# Side-chain replacements in a minibinder against ribonuclease VapC

The target is the bacterial ribonuclease VapC.

Target sequence: MIAVDTNVLVRYLTNDDVEQARKAMTVLAGPDVILLPHTVLLELEWVLRAAYDLPPETIHRSLLQVLGLANVQIEKADDVAKALSWYESGMDFADALHLALATGVDRLLTFDQRFVKAAKAQGLPVQHIPIPSD

Starting minibinder sequence: SGAEEAARFFGIKNASLKLKALIESKDTSDEDRAKYQAKYDEVMKLLLPHNPIGGDDPEALYKKIMKIVNSN

Backbone model:
């Protein structure tokens, strides 16, 4: 079992450096199981959005493509799938992933009103701080 | 849709893992193991991105891969 950093996945997905993309794919198609940490998945979305200006639909497909590789494993895959569904519906990916991985909580508290609004549209238990008295 | 794309990539992953299990099984003959390995190698080649950014059409990719997996 090995891990790869975010840049290995970026080279695979974008093929913007042909030599590095081929090396990345040799590892990803190799014999080793690849553990994908949630933090790398989170960084990958950010890099594709911020550095490559990709639209959310394209990024969503790219994340699914990485998770669809036979050798790639991620902890709490069912919870990650929830985060990806909320992201596809327009939620910020960091917000979606934090909420999906916060299993067993009654609610998530935030200062981010956009997060509260997006979560409410999905029927999810996200509340603004301070909590209203009535 | 995102849900349809997820189902296609999950289907591809599941088919690839089934090939790996057949390759690794003690019950698989050497002839059959070589056939499964050839299929697996072809599937892995198809999973290399042919287009920069955004990858291949998930439906088209799924159909190609399942044709390989289900062939005799």
């Amino acid at each position: 079992m090995i891990a790869v950093d975010t840049n290995v996945l970026v080279r695979y997905l974008t093929n913007d450096d042909v030599e590095q993309a081929r090396k990345a794919m040799t590892v990803l198609a190799g014999p080793d199981v690849i553990l994908l940490p949630h933090t790398v998945l989170l960084e990958l979305e950010w890099v594709l959005r911020a550095a490559y200006d990709l639209p959310p639909e394209t990024i969503h497909r790219s994340l699914l493509q990485v998770l669809g590789l036979a050798n790639v494993q991620i902890e709490k895959a069912d919870d990650v799938a929830k985060a990806l569904s909320w992201y596809e519906s327009g939620m910020d990916f960091a917000d979606a992933l934090h909420l999906a991985l916060a299993t067993g909580v009654d609610r998530l508290l935030t200062f981010d009103q956009r997060f509260v609004k997006a979560a409410k549209a999905q029927g999810l238990p996200v509340q603004h701080i301070p909590i209203p008295s009535d | 849709s995102g849900a349809e794309e997820a189902a296609r990539f999950f289907g591809i992953k599941n088919a690839s893992l089934k090939l790996k299990a057949l390759i690794e099984s003690k019950d698989t003959s050497d002839e059959d193991r070589a056939k499964y390995q050839a299929k697996y190698d072809e599937v892995m080649k198809l999973l290399l991105p042919h287009n920069p950014i955004g990858g291949d059409d998930p439906e088209a990719l799924y159909k190609k891969i399942m044709k390989i997996v289900n062939s005799n």

All structures and changes in binding described here are computed predictions, not measurements.

## Helix 1 and the target segment from R61 to V72

The starting sequence serves as the template until a design improves on it. The replacement K13→Q, in binder helix 1, is expected to reduce affinity sharply. In the template, K13 hydrogen-bonds to the backbone of target L67, L69 and V72 and rests against G68, where a target helix gives way to a loop. A lysine ammonium group suits the carbonyl oxygens exposed at such a helix end. Glutamine, shorter and neutral, probably cannot do the same job, and the variant has no reliably predicted binding mode.

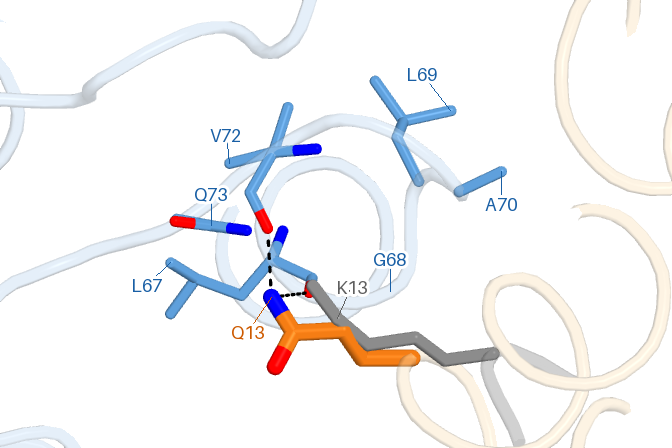
K13→Q, with the old side chain in gray, the new one in orange, and target L67, G68, L69, A70, V72 and Q73 in blue. Dashes in these pictures mark polar contacts in a single prediction; the text counts only contacts that most of the models share.

Reduced affinity is also expected for F9→S, one turn earlier on the same helix. Binder F9 lies against R61, L64 and Q65 on a target helix, where a ring can cover both the leucine and the aliphatic stems of its polar neighbors. Serine is presumably too small and polar to cover this patch, although its own contacts cannot be assigned.

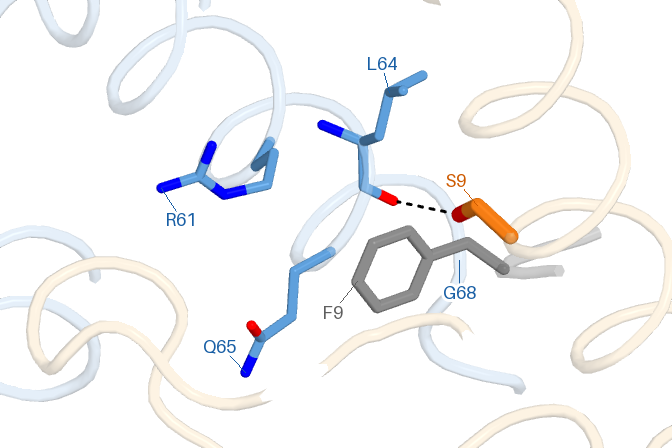
F9→S beside target R61, L64, Q65 and G68.

The design K13→W/L48→F alters helices 1 and 2 together and is expected to reduce affinity greatly. It removes the lysine that bonds to the target backbone and the leucine that touches target M25, and the resulting complex is uncertain. Since changing K13 alone is already very costly, the tryptophan could account for the loss, which leaves the effect of F48 unknown.

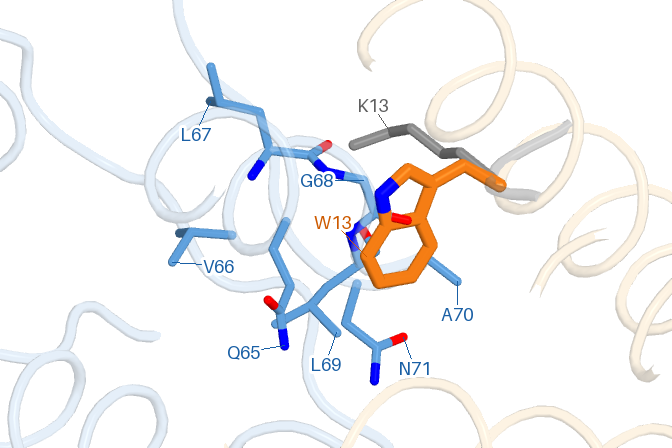
K13→W, with the variant laid onto the template's pose, near target residues Q65 through N71.

Farther along helix 1, K20→H is expected to reduce affinity. Binder K20 forms a hydrogen bond with N71 in the target loop. Histidine can also form hydrogen bonds, but it is shorter and less flexible and may fail to reach. No dependable model of the bound variant is available to check this.

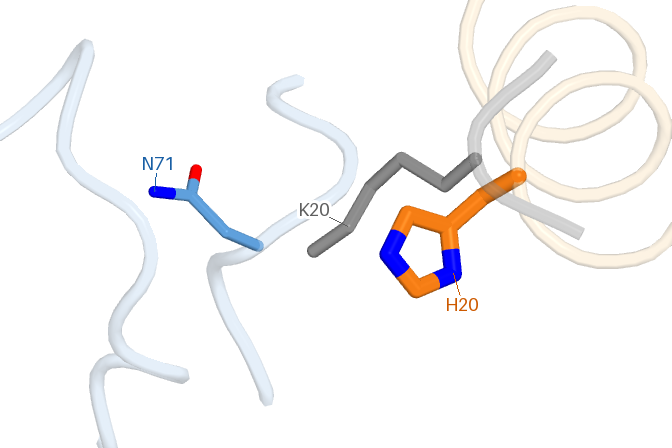
K20→H next to target N71.

## Helix 2 and the loop that follows it

With M44→F in helix 2, the expectation is reduced affinity. Binder M44 sits against A29 on a target helix. A flexible methionine can mold itself to the surface around a small alanine, whereas a rigid ring may fit less easily. The placement of the variant is unresolved, so this steric explanation is tentative.

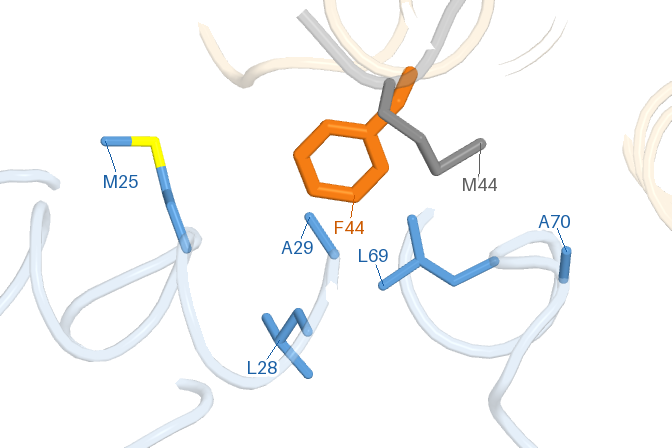
M44→F with target M25, L28, A29, L69 and A70.

The paired replacements L48→V/I53→S are expected to reduce affinity. In the template, L48 meets target M25, while I53, in the loop after helix 2, meets target T14 and L54. Both replacements remove nonpolar surface, a plausible cause of the loss. The design is not docked with any certainty, and the two effects cannot be separated.

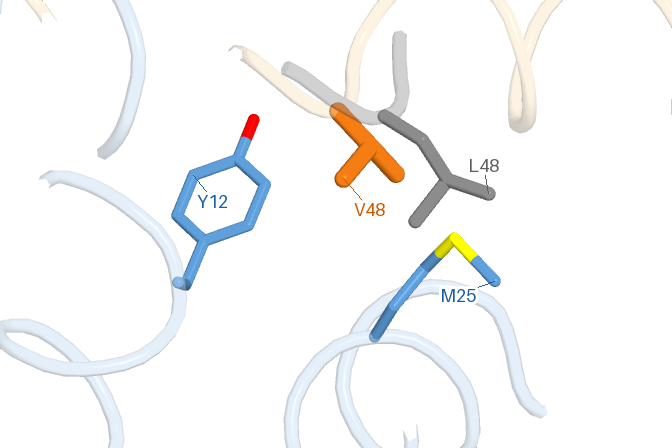
L48→V near target Y12 and M25.

L47→K is expected to reduce affinity by a wide margin. Binder L47, in helix 2, makes a hydrogen bond to target Y12 through its backbone. Lysine could in principle keep that bond, so this contact does not explain the result, and the variant gives no trustworthy geometry. One possibility is that a charge is poorly tolerated near the nonpolar target residues M25 and L69.

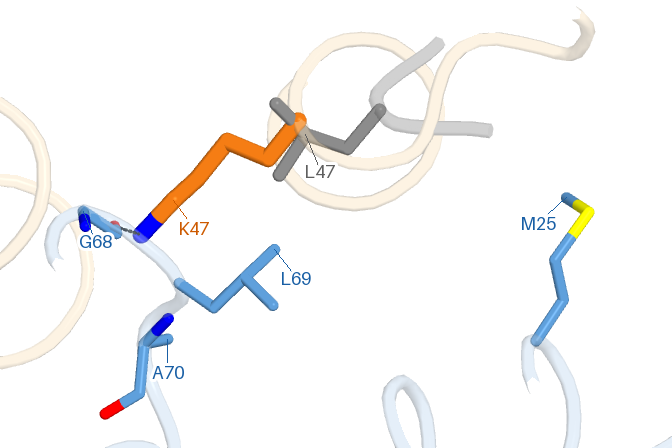
L47→K with target M25, G68, L69 and A70.

In the binder loop, I53→N on its own is expected to reduce affinity. Asparagine is not far from isoleucine in size, but it substitutes an amide for the hydrocarbon that lies against target T14 and L54. Its contacts are undetermined, yet the result suggests that this patch prefers a nonpolar partner, in agreement with the design containing S53.

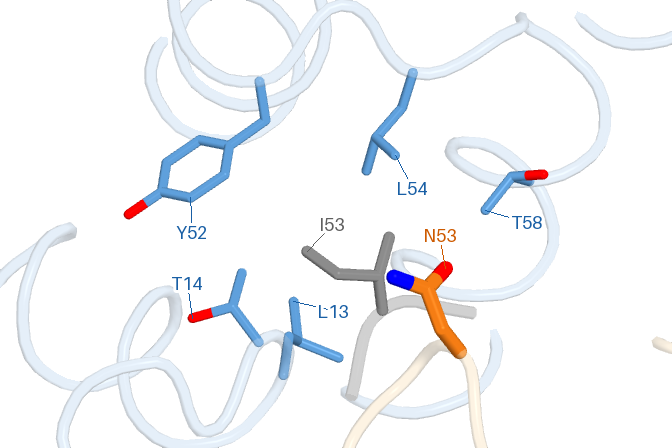
I53→N, with the variant superposed on the template's pose, among target L13, T14, Y52, L54 and T58.

## The target-facing side of helix 1 and loop position 53

For K13→M, a large reduction in affinity is expected. Methionine keeps a long, unbranched chain that might still lie over target G68, but it cannot donate hydrogen bonds to the backbone of L67, L69 and V72. As with glutamine and tryptophan, no convincing complex emerges. Together these designs point to the charged tip of lysine as the important feature. The starting sequence is still the template.

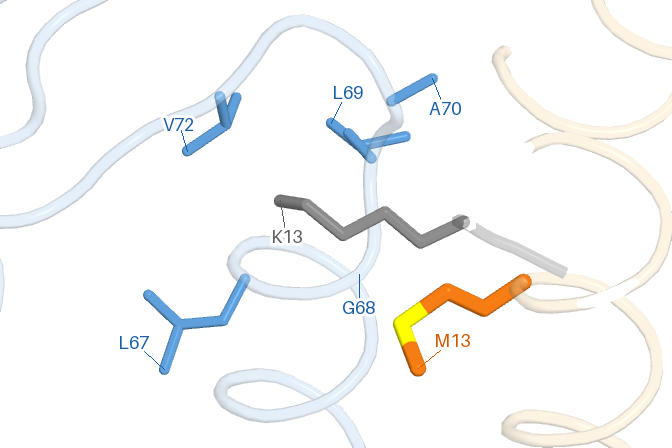
K13→M facing target L67, G68, L69, A70 and V72.

Combining two helix 1 replacements, F9→Y/S16→M is expected to enhance affinity, and this design becomes the template. Binder Y9 stays against target L64 and Q65 but no longer lies on R61. Binder M16 settles against target A70, which the serine only grazed.

Other binder contacts shift as well. F10 gains target L64, L48 moves from target M25 to A29, the backbone hydrogen bond to target Y12 passes from L47 to L48, and P49 leaves Y12. The binder appears to reseat itself, but this design alone cannot show which replacement is responsible.

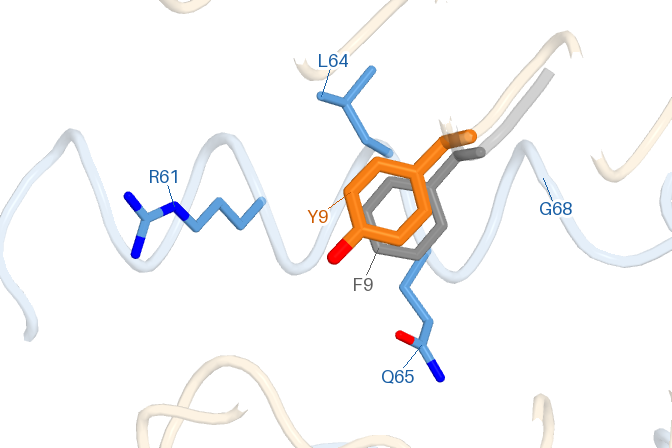
F9→Y alongside target R61, L64, Q65 and G68.

On the new template, F10→D/I53→K is expected to reduce affinity severely. Binder F10 covers target L64 and L67, and binder I53 nestles among target L13, T14, L54 and T58. The replacements bring charges to two largely nonpolar sites, where shedding water would probably be costly. The bound arrangement becomes uncertain, and the loss cannot be divided between the two positions.

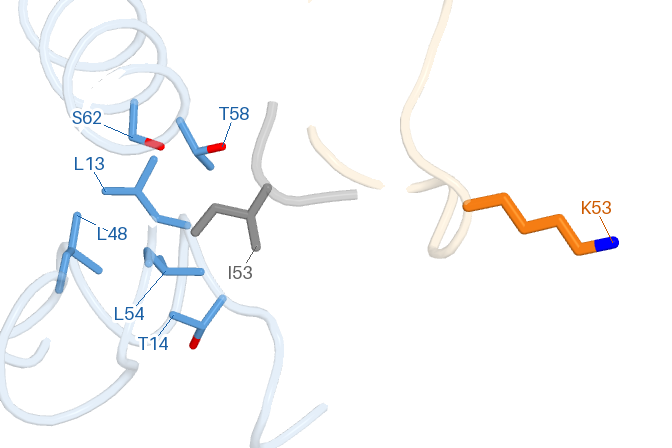
I53→K, with the variant overlaid on the template's pose, near target L13, T14, L48, L54, T58 and S62.

The reversion Y9→F, with M16 retained, is expected to reduce affinity strongly. It removes only the hydroxyl from the ring that lies on target L64 and Q65, yet the binder can no longer be placed reliably. The tyrosine therefore matters in this background, and M16 alone does not reproduce the earlier gain. The contacts do not reveal why, since Y9 shows no hydrogen bond to the target. The template keeps Y9.

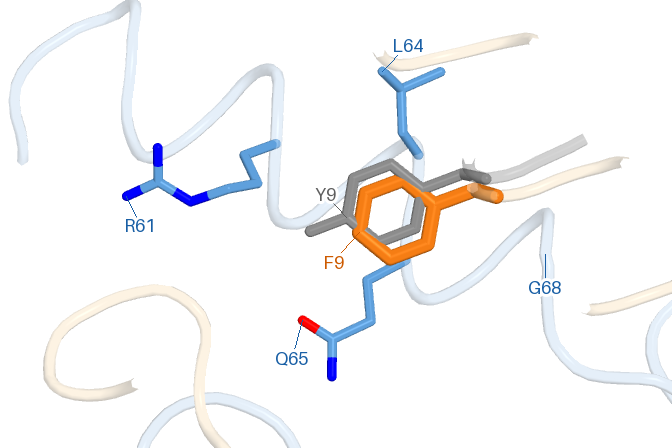
Y9→F with target R61, L64, Q65 and G68.

## The target-facing side of helix 2

The design Y40→L/L48→F is expected to reduce affinity and is not carried forward. Binder Y40 only brushes target A70 and N71, and L40 makes no consistent contact. Binder L48 touches target A29 and bonds through its backbone to Y12, whereas F48 gives up that bond and spreads across target Y12, M25, L28, A29 and L69.

Elsewhere, the backbone of binder L47 switches its hydrogen bond from target Q65 to Y12, the backbone of H50 bonds to target N15, and P52 reaches target Y12. In helix 1, E5 and F10 lose their packing against target R61 and L64, respectively. Closer contact on one side may thus come at the expense of the other, although neither replacement is tested alone.

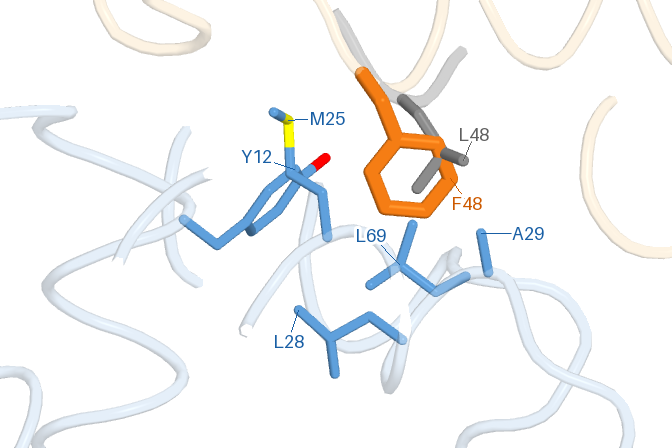
L48→F among target Y12, M25, L28, A29 and L69.

At the neighboring position, L47→F is expected to enhance affinity substantially, and it joins the template. Binder L47 touches target L69 and makes a backbone hydrogen bond to target Q65. F47 keeps both interactions and extends its packing to Q65 and G68, while binder L48 regains target M25. Because glycine has no side chain, G68 plausibly offers a shallow surface that a flat ring covers better than leucine does. A preference for nonpolar cover also fits the earlier result with lysine here.

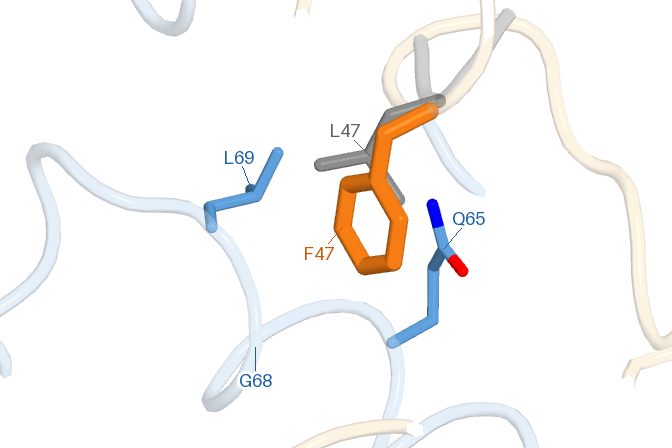
L47→F beside target Q65, G68 and L69.

## Helix 3 and the binder positions around target G68

P58→I, in helix 3, is expected to enhance affinity and is carried forward. Although P58 touched target R61 in the starting design, it has no persistent target contact in the present template, and neither does I58. The only contact change is that binder F10 loses target L67, which does not explain the gain. An indirect effect is possible, since replacing proline restores a backbone amide hydrogen and changes the conformations open to the helix.

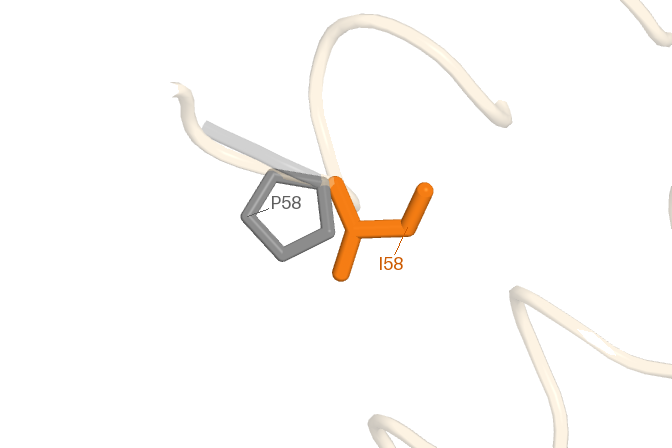
P58→I, with no target residue near enough to be drawn.

When M16→K/F47→Y is introduced, affinity is expected to be reduced, so the template stands. Binder K16 keeps the contact that M16 made with target A70 and adds a hydrogen bond to the backbone of G68. Y47 keeps the interactions of F47 and adds hydrogen bonds to target Q65, including its backbone. The backbone of binder H50 also bonds to Q65, but Y40 loses a hydrogen bond to target N71 and M44 leaves target A29.

The new polar contacts may not repay the cost of removing water from these groups, or may be outweighed by the contacts lost. Neither replacement can be singled out.

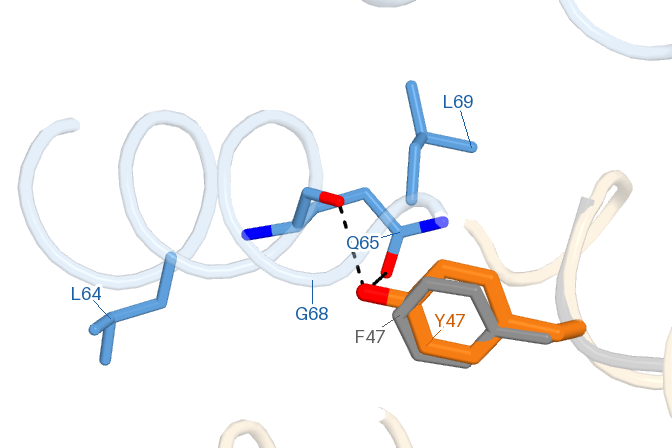
F47→Y near target L64, Q65, G68 and L69.

## The whole interface

The best design overall carries F9→Y/S16→M/L47→F/P58→I. Its interface is predicted with confidence, and its affinity is expected to be greatly enhanced over that of the starting design.

Final minibinder sequence: SGAEEAARYFGIKNAMLKLKALIESKDTSDEDRAKYQAKYDEVMKLFLPHNPIGGDDIEALYKKIMKIVNSN

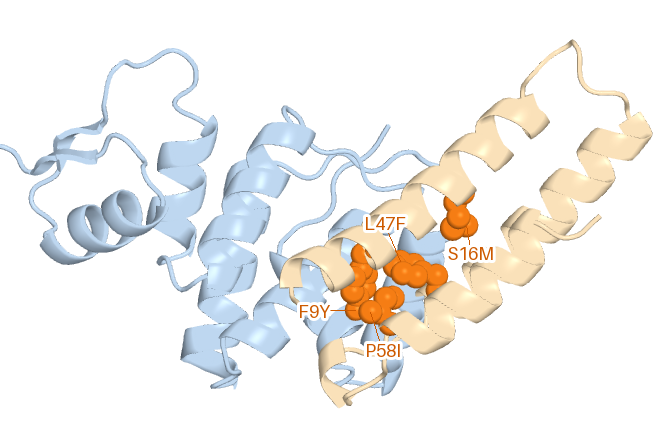
The final complex, with the target in pale blue, the binder in pale orange, and side chains that differ from the start as orange spheres.

The predictions favor a binder that surrounds the target segment from R61 to V72 with a polar anchor and well-fitted nonpolar side chains. The clearest preferences are lysine at binder position 13 for the backbone of target L67, L69 and V72, tyrosine at 9 over target L64 and Q65, and phenylalanine at 47 across target Q65, G68 and L69. Single replacements also support a flexible methionine at 44 against target A29, a nonpolar isoleucine at 53 near target T14 and L54, and isoleucine over proline at 58. Lysine is preferred to histidine at 20 in the starting design.

Other contacts in the final model are not tested individually. They include a salt bridge from binder E5 to target R61, binder A6 and F10 on target L64, binder M16, L17 and Y40 around target A70, and binder L48 against target Y12, M25 and A29.

The predictions disfavor removing the charged tip of K13, shrinking position 9, placing a phenyl ring at 44, charging position 47 or making position 53 polar. They also give no automatic reward for extra packing or hydrogen bonds when contacts elsewhere on the interface are given up in exchange.